Mutating an antibody Fv against a Hufsiella ginkgonis cytochrome

The target is a C-type cytochrome from Hufsiella ginkgonis, or possibly one domain of it: MTAVYSSCQDSSQLNYAWYYANGKQLYEQHCQNCHNADGSGLGALIPPLTDTVFMKERSGSLPCLVRDGVKGKMIVGGKPFDGEMPGNNKLADIDIAAVLTYVTNSFGNKQGIYETKRVGACVGVR

The binder is an antibody Fv, which starts as: VH: QVQLQHSGGGLEQPGGSLRISCAASGFIFSISAMSWVRQAPGKGLQWVSTISGSGRTIHYADSVRGRFTVSRDTSKNMVYLQMNSLRVEDTALYYCVKHSVQGDFWGQGTLVTVSS VL: DIQMTQSPATLSVSPGETVTLSCRASQSVKGSAAWYRHKAGQAPMILVSGGSRRASGAPARFSGSGYGTEFTLTITSLQSEDFAVYYCLQQDDFPFTFGQGTKVEVK

Structure prediction before any mutation:
Amino acid sequence: MTAVYSSCQDSSQLNYAWYYANGKQLYEQHCQNCHNADGSGLGALIPPLTDTVFMKERSGSLPCLVRDGVKGKMIVGGKPFDGEMPGNNKLADIDIAAVLTYVTNSFGNKQGIYETKRVGACVGVR
Amino acid sequence: QVQLQHSGGGLEQPGGSLRISCAASGFIFSISAMSWVRQAPGKGLQWVSTISGSGRTIHYADSVRGRFTVSRDTSKNMVYLQMNSLRVEDTALYYCVKHSVQGDFWGQGTLVTVSS
Amino acid sequence: DIQMTQSPATLSVSPGETVTLSCRASQSVKGSAAWYRHKAGQAPMILVSGGSRRASGAPARFSGSGYGTEFTLTITSLQSEDFAVYYCLQQDDFPFTFGQGTKVEVK
């Protein structure tokens, strides 16, 4: 997996900052009302984004969860969740990459830039 | 504006049945978990049941399991509580609750009285 | 089942005082505790969610603290509408459980 966006290394911190900042705005607009500003979710009702094991193990499927939503059961932090999460089918791949950069580098997560090419490779696995 | 409007309620005999309802508006109903909470006269708050936004996952307090059924109708934005095999101890003010990370929203409640 | 134990059961205070209410869970509920004010004849009003986050619309004089098993609600400068019964709730695991309540009454 390549983390390099440019042949010029002097812009890599600026690229991260722009993805992170844009991702934060998209998180506030599309995600925060359910997952909370701190990613904590809501007890047994809404899963947290602070479970770094889940976020790492499911890193490849996160774009599908964001774009298509969730309608089935899933286990997060050893706890079952069976709510619906609406999709965000109007977000472009670059926007999904931005929000996932924010989410996977917040709430105790640190995964670096979520590259846009990973968004397009998602195949709808749970 | 989140609004939760109660209907139903009333007097029943022990062993009888009653259905109470909650009409929801001002939020995305289909993804919102909803609960019933009750307060018997002179008692504290008691959680009764929670239904997931999808309606596929339902939890009940032990005191009502097997007798009460919660359901939802997304096309009508309604939550229902079907109460069967009613007991005197089911007498309470029943609240419909919408859960949210910003804070819960509660309806005004509807009174259910079970007495012979 | 997770038991939520509130203390004190009753608190007699004067308007304008600052008070602290306590709630203890029988096992960790992480940050999944909430506080409610319940005045007779009204629906309960949420004050704090997530252990410490003031709920939308809750007056600024209410603040929550805690994580795990120990939670507090602090009310600064009590107002007339604050003489009521207060409940804590855990939402970490089913069944959801309320504390037995703390009555705050005028001295």

The site spans two stretches of the target, one from Gln32 to Leu45 and another that includes Lys71, Lys79 and Asp82 to Pro86. At the start, CDR-H2 faces target Asp82 and Glu84, CDR-H3 meets target Asn33, Cys34, Asn36 and Leu45, and CDR-L3 lies against target Ala44, Leu45 and Lys79. Binder residues are marked heavy or light and numbered sequentially along each chain. All structures and binding outcomes here are computed, and none is measured.

1. Does predicted binding go up, go down or stay flat with light aspartate 93 to asparagine and light phenylalanine 96 to leucine? Down, so the starting design remains the best design so far. Light Phe96 rests against target Ala44 and Leu45, whereas the smaller leucine makes no lasting contact, and heavy Ala33 also loses touch with target Leu45. Light residue 93 only grazes the target in either form. Thinner cover over this nonpolar patch is a plausible cause, though the two mutations are not tested separately.

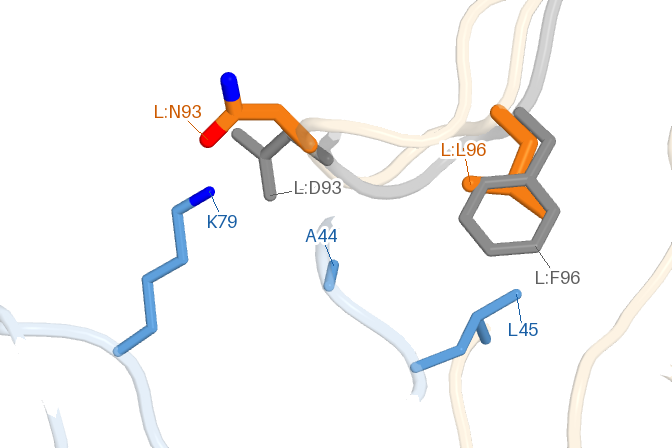
Light Phe96 to leucine and Asp93 to asparagine near target Ala44, Leu45 and Lys79, with old side chains gray, new ones orange and target residues blue. These views use one predicted model apiece and draw its polar contacts as dashes; some don't hold up in repeat predictions, and the text doesn't count them.

2. Would light glutamine 91 to tyrosine with light aspartate 92 to tryptophan hurt the binder's grip? No, it is predicted to improve it, and both mutations are carried forward. Light Tyr91 keeps the backbone hydrogen bond to target Ala44 and adds packing against target Leu42 and Gly43. Light Trp92 gives up the salt bridge to target Lys79 but lies against that residue and retains its backbone bond, while light Asp93 takes over the salt bridge. The pair probably helps by burying more surface without sacrificing the charge pairing, even though a few heavy chain contacts lapse.

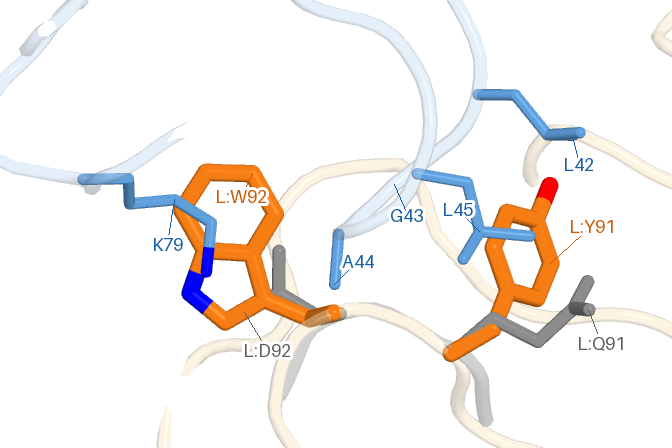
Light Gln91 to tyrosine and Asp92 to tryptophan, with target Leu42, Gly43, Ala44, Leu45 and Lys79.

3. Is the interaction likely to be reinforced by heavy glycine 53 to proline? No, it is likely left as is, and the glycine stays. Heavy Gly53 scarcely reaches target Glu84, while the proline ring leans on it. That added contact brings no evident advantage in this design.

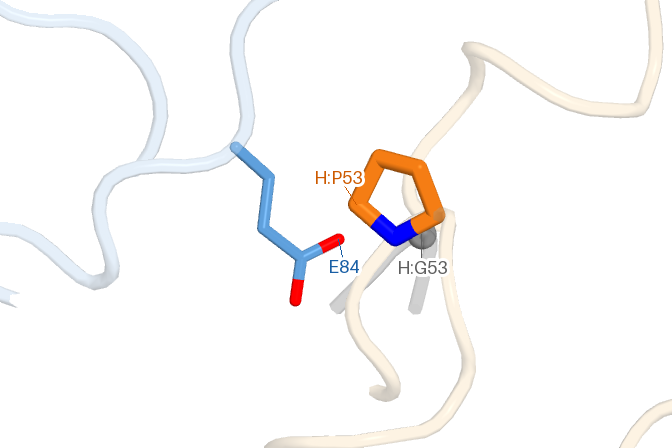
Heavy Gly53 to proline, beside target Glu84.

4. Which way does predicted binding move with heavy glycine 53 to aspartate, histidine 99 to asparagine and valine 101 to glycine? Sharply down, and all three are dropped. Heavy Asp53 places a negative charge next to target Glu84, also negative. Heavy Gly101 has no side chain to replace the valine's packing against target Asn36 and Leu42. Heavy Asn99 still meets target Leu45, as the histidine does. Repulsion and lost packing may both contribute.

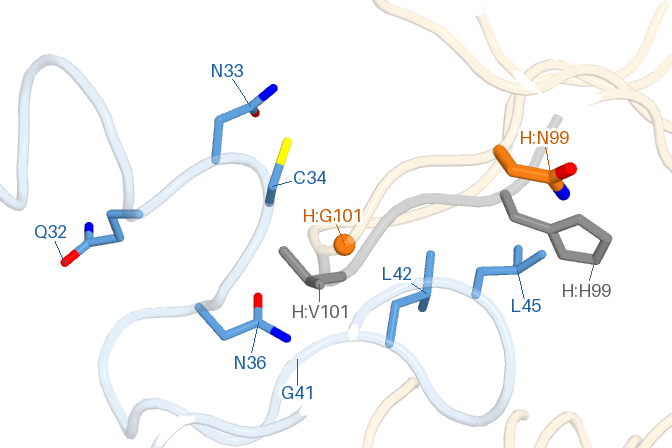
Heavy Val101 to glycine and His99 to asparagine, with target residues including Asn33, Asn36, Leu42 and Leu45.

5. Would heavy threonine 57 to asparagine weaken the hold on the target? No, predicted binding holds steady, and the threonine is retained. Both small polar side chains sit against target Asp82, so the exchange changes little at the interface.

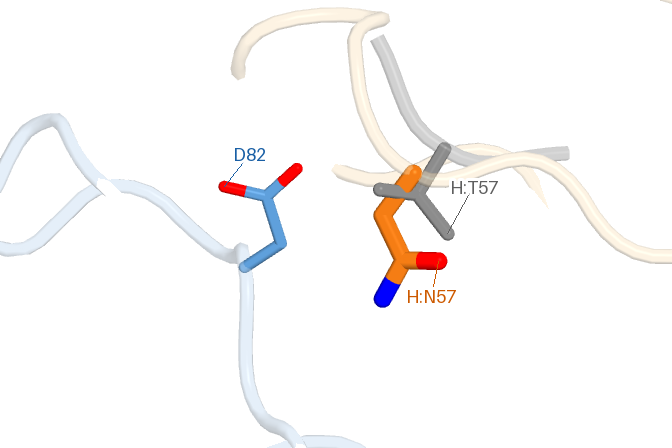
Heavy Thr57 to asparagine, beside target Asp82.

6. Are heavy serine 100 to valine and light tyrosine 91 to tryptophan likely to reinforce the interaction? No, they are predicted to undermine it badly, and neither is kept. Light Trp91 touches target Leu42 and Gly43 and bonds to the backbone of target Ala44, just as the tyrosine does. Heavy residue 100 only brushes target Leu42 either way, and heavy Val101 even gains contact with target Cys34. The contacts do not explain the loss.

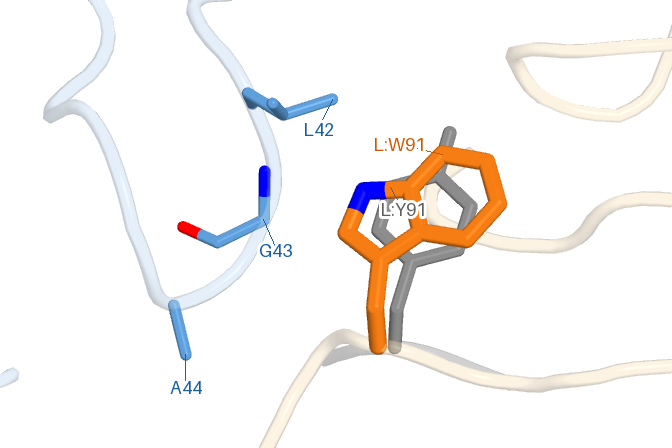
Light Tyr91 to tryptophan, with target Leu42, Gly43 and Ala44.

7. Is predicted binding up, down or flat after heavy serine 100 to histidine, light arginine 53 to asparagine and light tryptophan 92 to glutamate? Flat, so the best design so far is unchanged. Heavy His100 gains packing and a hydrogen bond with target Asn33. Light Asn53 forfeits the arginine's salt bridge to target Asp38, and light Glu92 trades packing on target Lys79 for a salt bridge to it. Gains and losses may cancel, or each may matter little.

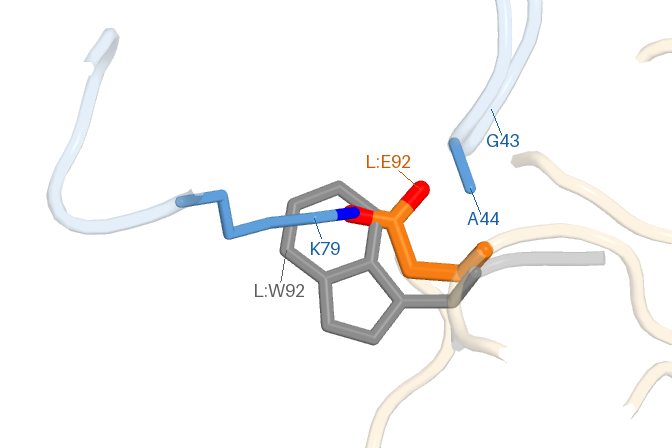
Light Trp92 to glutamate, with target Gly43, Ala44 and Lys79.

8. Would heavy serine 52 to tyrosine, serine 54 to leucine and histidine 99 to phenylalanine loosen the grip? No, the model predicts a firmer one, and all three are carried forward. Both serines hydrogen-bond to target Glu84. In their place, heavy Tyr52 spans the two stretches of the site, bonding to the backbone of target Leu45 and packing against target Leu45, Gly83 and Glu84. Heavy Leu54 lies against target Lys71 and Glu84 and keeps its backbone bond to the glutamate, which the backbones of heavy Arg56 and Thr57 now also engage. Heavy Phe99 has less contact with target Leu45 than the histidine, and light Arg53 loses its salt bridge. The fuller fit of CDR-H2 is the likeliest explanation, but no single mutation can be credited.

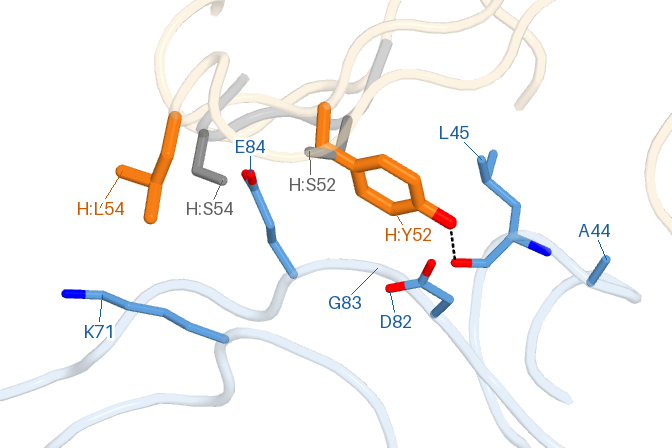
Heavy Ser52 to tyrosine and Ser54 to leucine, with target Leu45, Lys71, Gly83 and Glu84 among those drawn and the old binder overlaid on the new pose.

9. Is a stronger interaction likely from heavy glycine 53 to arginine, heavy serine 100 to tyrosine and light phenylalanine 96 to leucine? No, a much weaker one is predicted, and the mutant is set aside. Heavy Arg53 forms a salt bridge with target Glu84, but heavy Tyr52 loses its packing on target Leu45 and Glu84, and its hydrogen bond shifts from target Leu45 to Ala44. Heavy Tyr100 hardly touches the target, and light Leu96 again finds no stable contact. The new charge pair may come at the price of unseating the neighboring tyrosine, though any of the three mutations could be responsible.

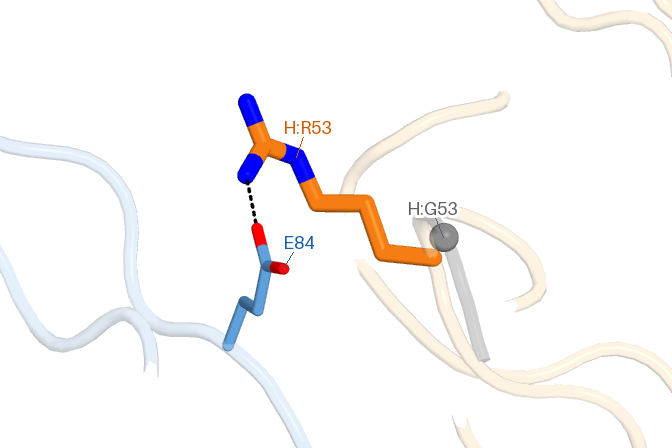
Heavy Gly53 to arginine beside target Glu84, with the old binder overlaid on the new pose.

10. Do heavy valine 101 to leucine and light tyrosine 91 to arginine send predicted binding up, send it down or leave it flat? Far down, and neither is adopted. Light Arg91 preserves the backbone bond to target Ala44 but loses the packing against target Leu42 and Gly43, a nonpolar surface that offers its charge no partner. Heavy Leu101 keeps most of the valine's contacts, apart from target Asn33. Heavy Tyr52 also comes away from target Leu45, so the damage appears to extend beyond the mutated positions.

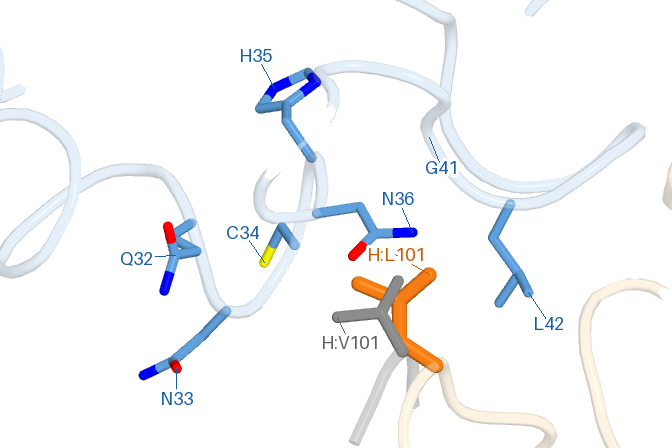
Heavy Val101 to leucine, with target residues including Asn33, Cys34, Asn36 and Leu42.

11. Would light tyrosine 91 to methionine hurt the grip? No, binding is expected to hold steady, and the tyrosine stays. Light Met91 packs against target Leu42 and Leu45 instead of Leu42 and Gly43. It keeps its backbone bond to target Ala44, although light Trp92 loses its own. Since this mutation is made alone, it suggests that an aromatic ring is dispensable here when a flexible nonpolar side chain covers target Leu42.

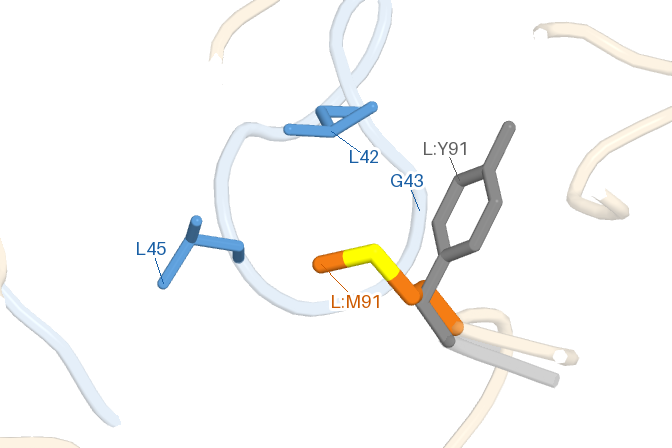
Light Tyr91 to methionine, with target Leu42, Gly43 and Leu45.

12. Is the interaction likely to be reinforced by heavy tyrosine 52 to tryptophan with heavy leucine 54 to glycine? No, it is likely to stay much the same, and the pair is not taken up. Heavy Trp52 lacks the tyrosine's hydrogen bond but still covers target Leu45 and Gly83, and it extends to target Phe81 and Asp82. Heavy Gly54 gives up the leucine's contacts. The backbones of heavy Arg56 and Thr57 release target Glu84, with the arginine bonding to the backbone of target Asp82 instead. The loop seems to find a different, comparable fit around a large aromatic residue.

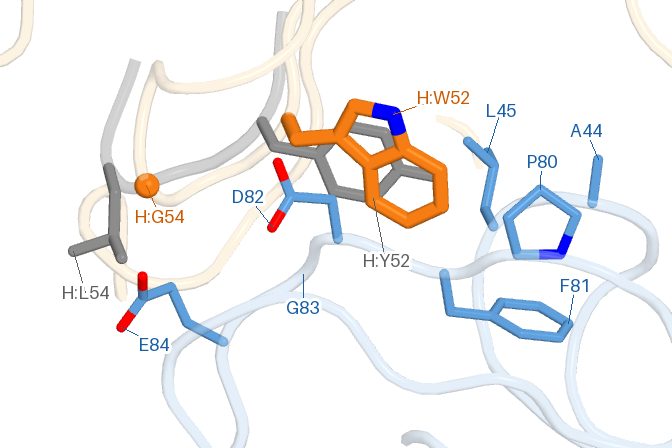
Heavy Tyr52 to tryptophan and Leu54 to glycine, with target Leu45 and Phe81 to Glu84 among those drawn and the old binder overlaid on the new pose.

13. With heavy Tyr52 and Leu54 now on either side, does heavy glycine 53 to proline move predicted binding up, down or not at all? Up, and the proline joins the best design so far. Where the glycine only grazes target Glu84, heavy Pro53 settles against target Pro86, and the backbone of heavy Gly55 gains a hydrogen bond to target Glu84. Proline restricts the backbone and may steady the loop in a shape that suits the glutamate. The same mutation makes no predicted difference in the third mutant, so its value apparently depends on its surroundings.

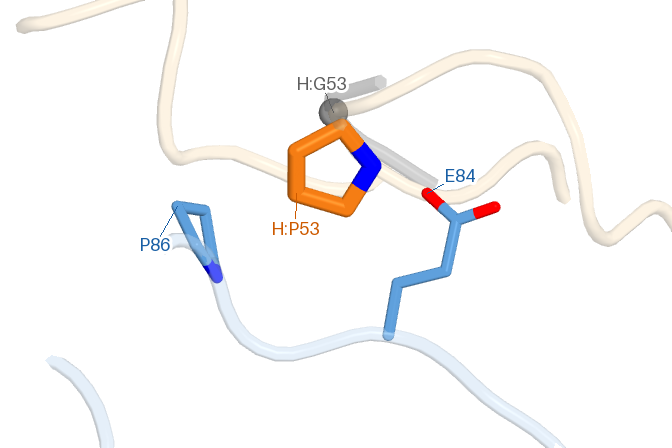
Heavy Gly53 to proline, with target Glu84 and Pro86.

14. Would heavy valine 101 to glutamine and light tryptophan 92 to glutamine hurt the grip? Yes, they are predicted to weaken binding, and both are discarded. Heavy Gln101 adds hydrogen bonds to target Asn36 and Ser40 but no longer packs against target Asn33. Light Gln92 keeps the backbone bonds to target Ala44 and Lys79, yet has neither the tryptophan's packing on that lysine nor an acid's salt bridge to it. The new hydrogen bonds may not repay these losses, since polar groups must shed water to form them.

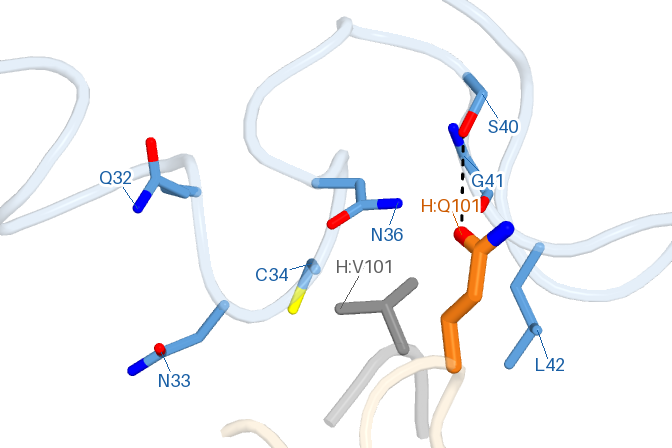
Heavy Val101 to glutamine, with target residues including Asn33, Asn36, Ser40 and Leu42.

15. Is light arginine 53 to tyrosine likely to reinforce the interaction? No, it is likely left as is, and the arginine remains. Light Arg53 by now only skims target Asn36, and the tyrosine makes no consistent contact, so there seems to be little to gain or lose.

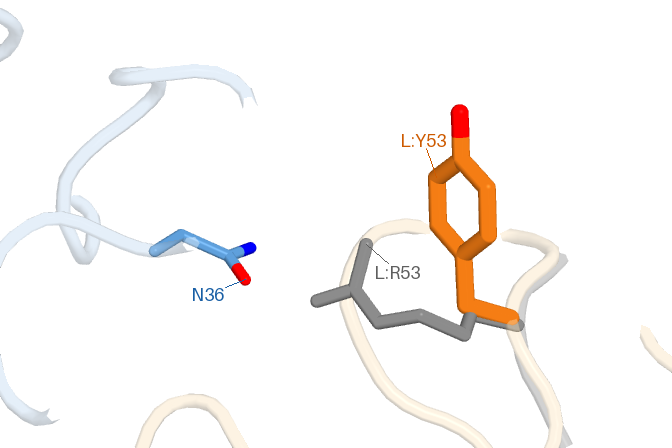
Light Arg53 to tyrosine, near target Asn36.

The best design overall is the thirteenth mutant, with heavy Tyr52, Pro53, Leu54 and Phe99 and light Tyr91 and Trp92. Its modelled interface is confident, and it is predicted to bind far better than the starting design. Its sequence is: VH: QVQLQHSGGGLEQPGGSLRISCAASGFIFSISAMSWVRQAPGKGLQWVSTIYPLGRTIHYADSVRGRFTVSRDTSKNMVYLQMNSLRVEDTALYYCVKFSVQGDFWGQGTLVTVSS VL: DIQMTQSPATLSVSPGETVTLSCRASQSVKGSAAWYRHKAGQAPMILVSGGSRRASGAPARFSGSGYGTEFTLTITSLQSEDFAVYYCLQYWDFPFTFGQGTKVEVK

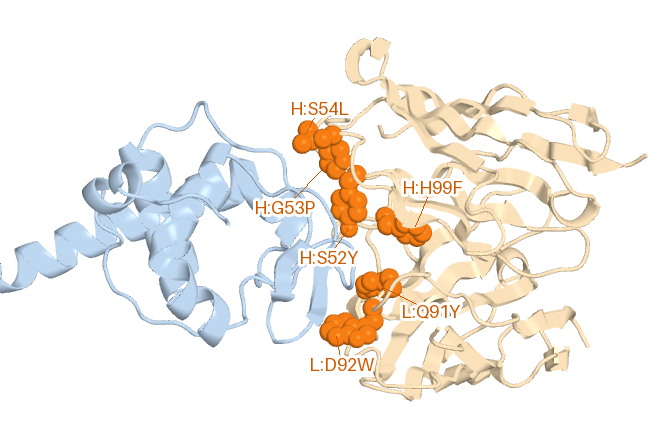
The whole final complex, with the target pale blue, the binder pale orange and side chains that differ from the start as orange spheres.

What, then, does this target want from a binder? The predictions favor side chains that cover the target's Leu42 to Leu45 loop, backed by backbone hydrogen bonds to target Ala44 and Glu84. In CDR-H2, they favor a large aromatic at heavy 52 reaching from target Leu45 to Gly83. With tyrosine there and leucine at heavy 54, they favor proline at heavy 53 against target Pro86, while the backbone of heavy 54 to 57 holds target Glu84. In CDR-L3, tyrosine or methionine suits light 91, over target Leu42. Target Lys79 is served by packing from light Trp92 and a salt bridge from light Asp93, and an acid at light 92 may also be tolerated. In CDR-H3, compact heavy Val101 against target Asn33, Asn36 and Leu42 is the safest choice. Light 53 appears tolerant, as does heavy 57 in the earlier loop where it is tested.

The predictions argue against either charge at heavy 53, tryptophan or arginine at light 91, glutamine at light 92, leucine at light 96, valine or tyrosine at heavy 100, and glycine, leucine or glutamine at heavy 101. Each of these appears only alongside other mutations, so the cautions are provisional. An extra salt bridge or hydrogen bond is not favored when existing packing is lost with it.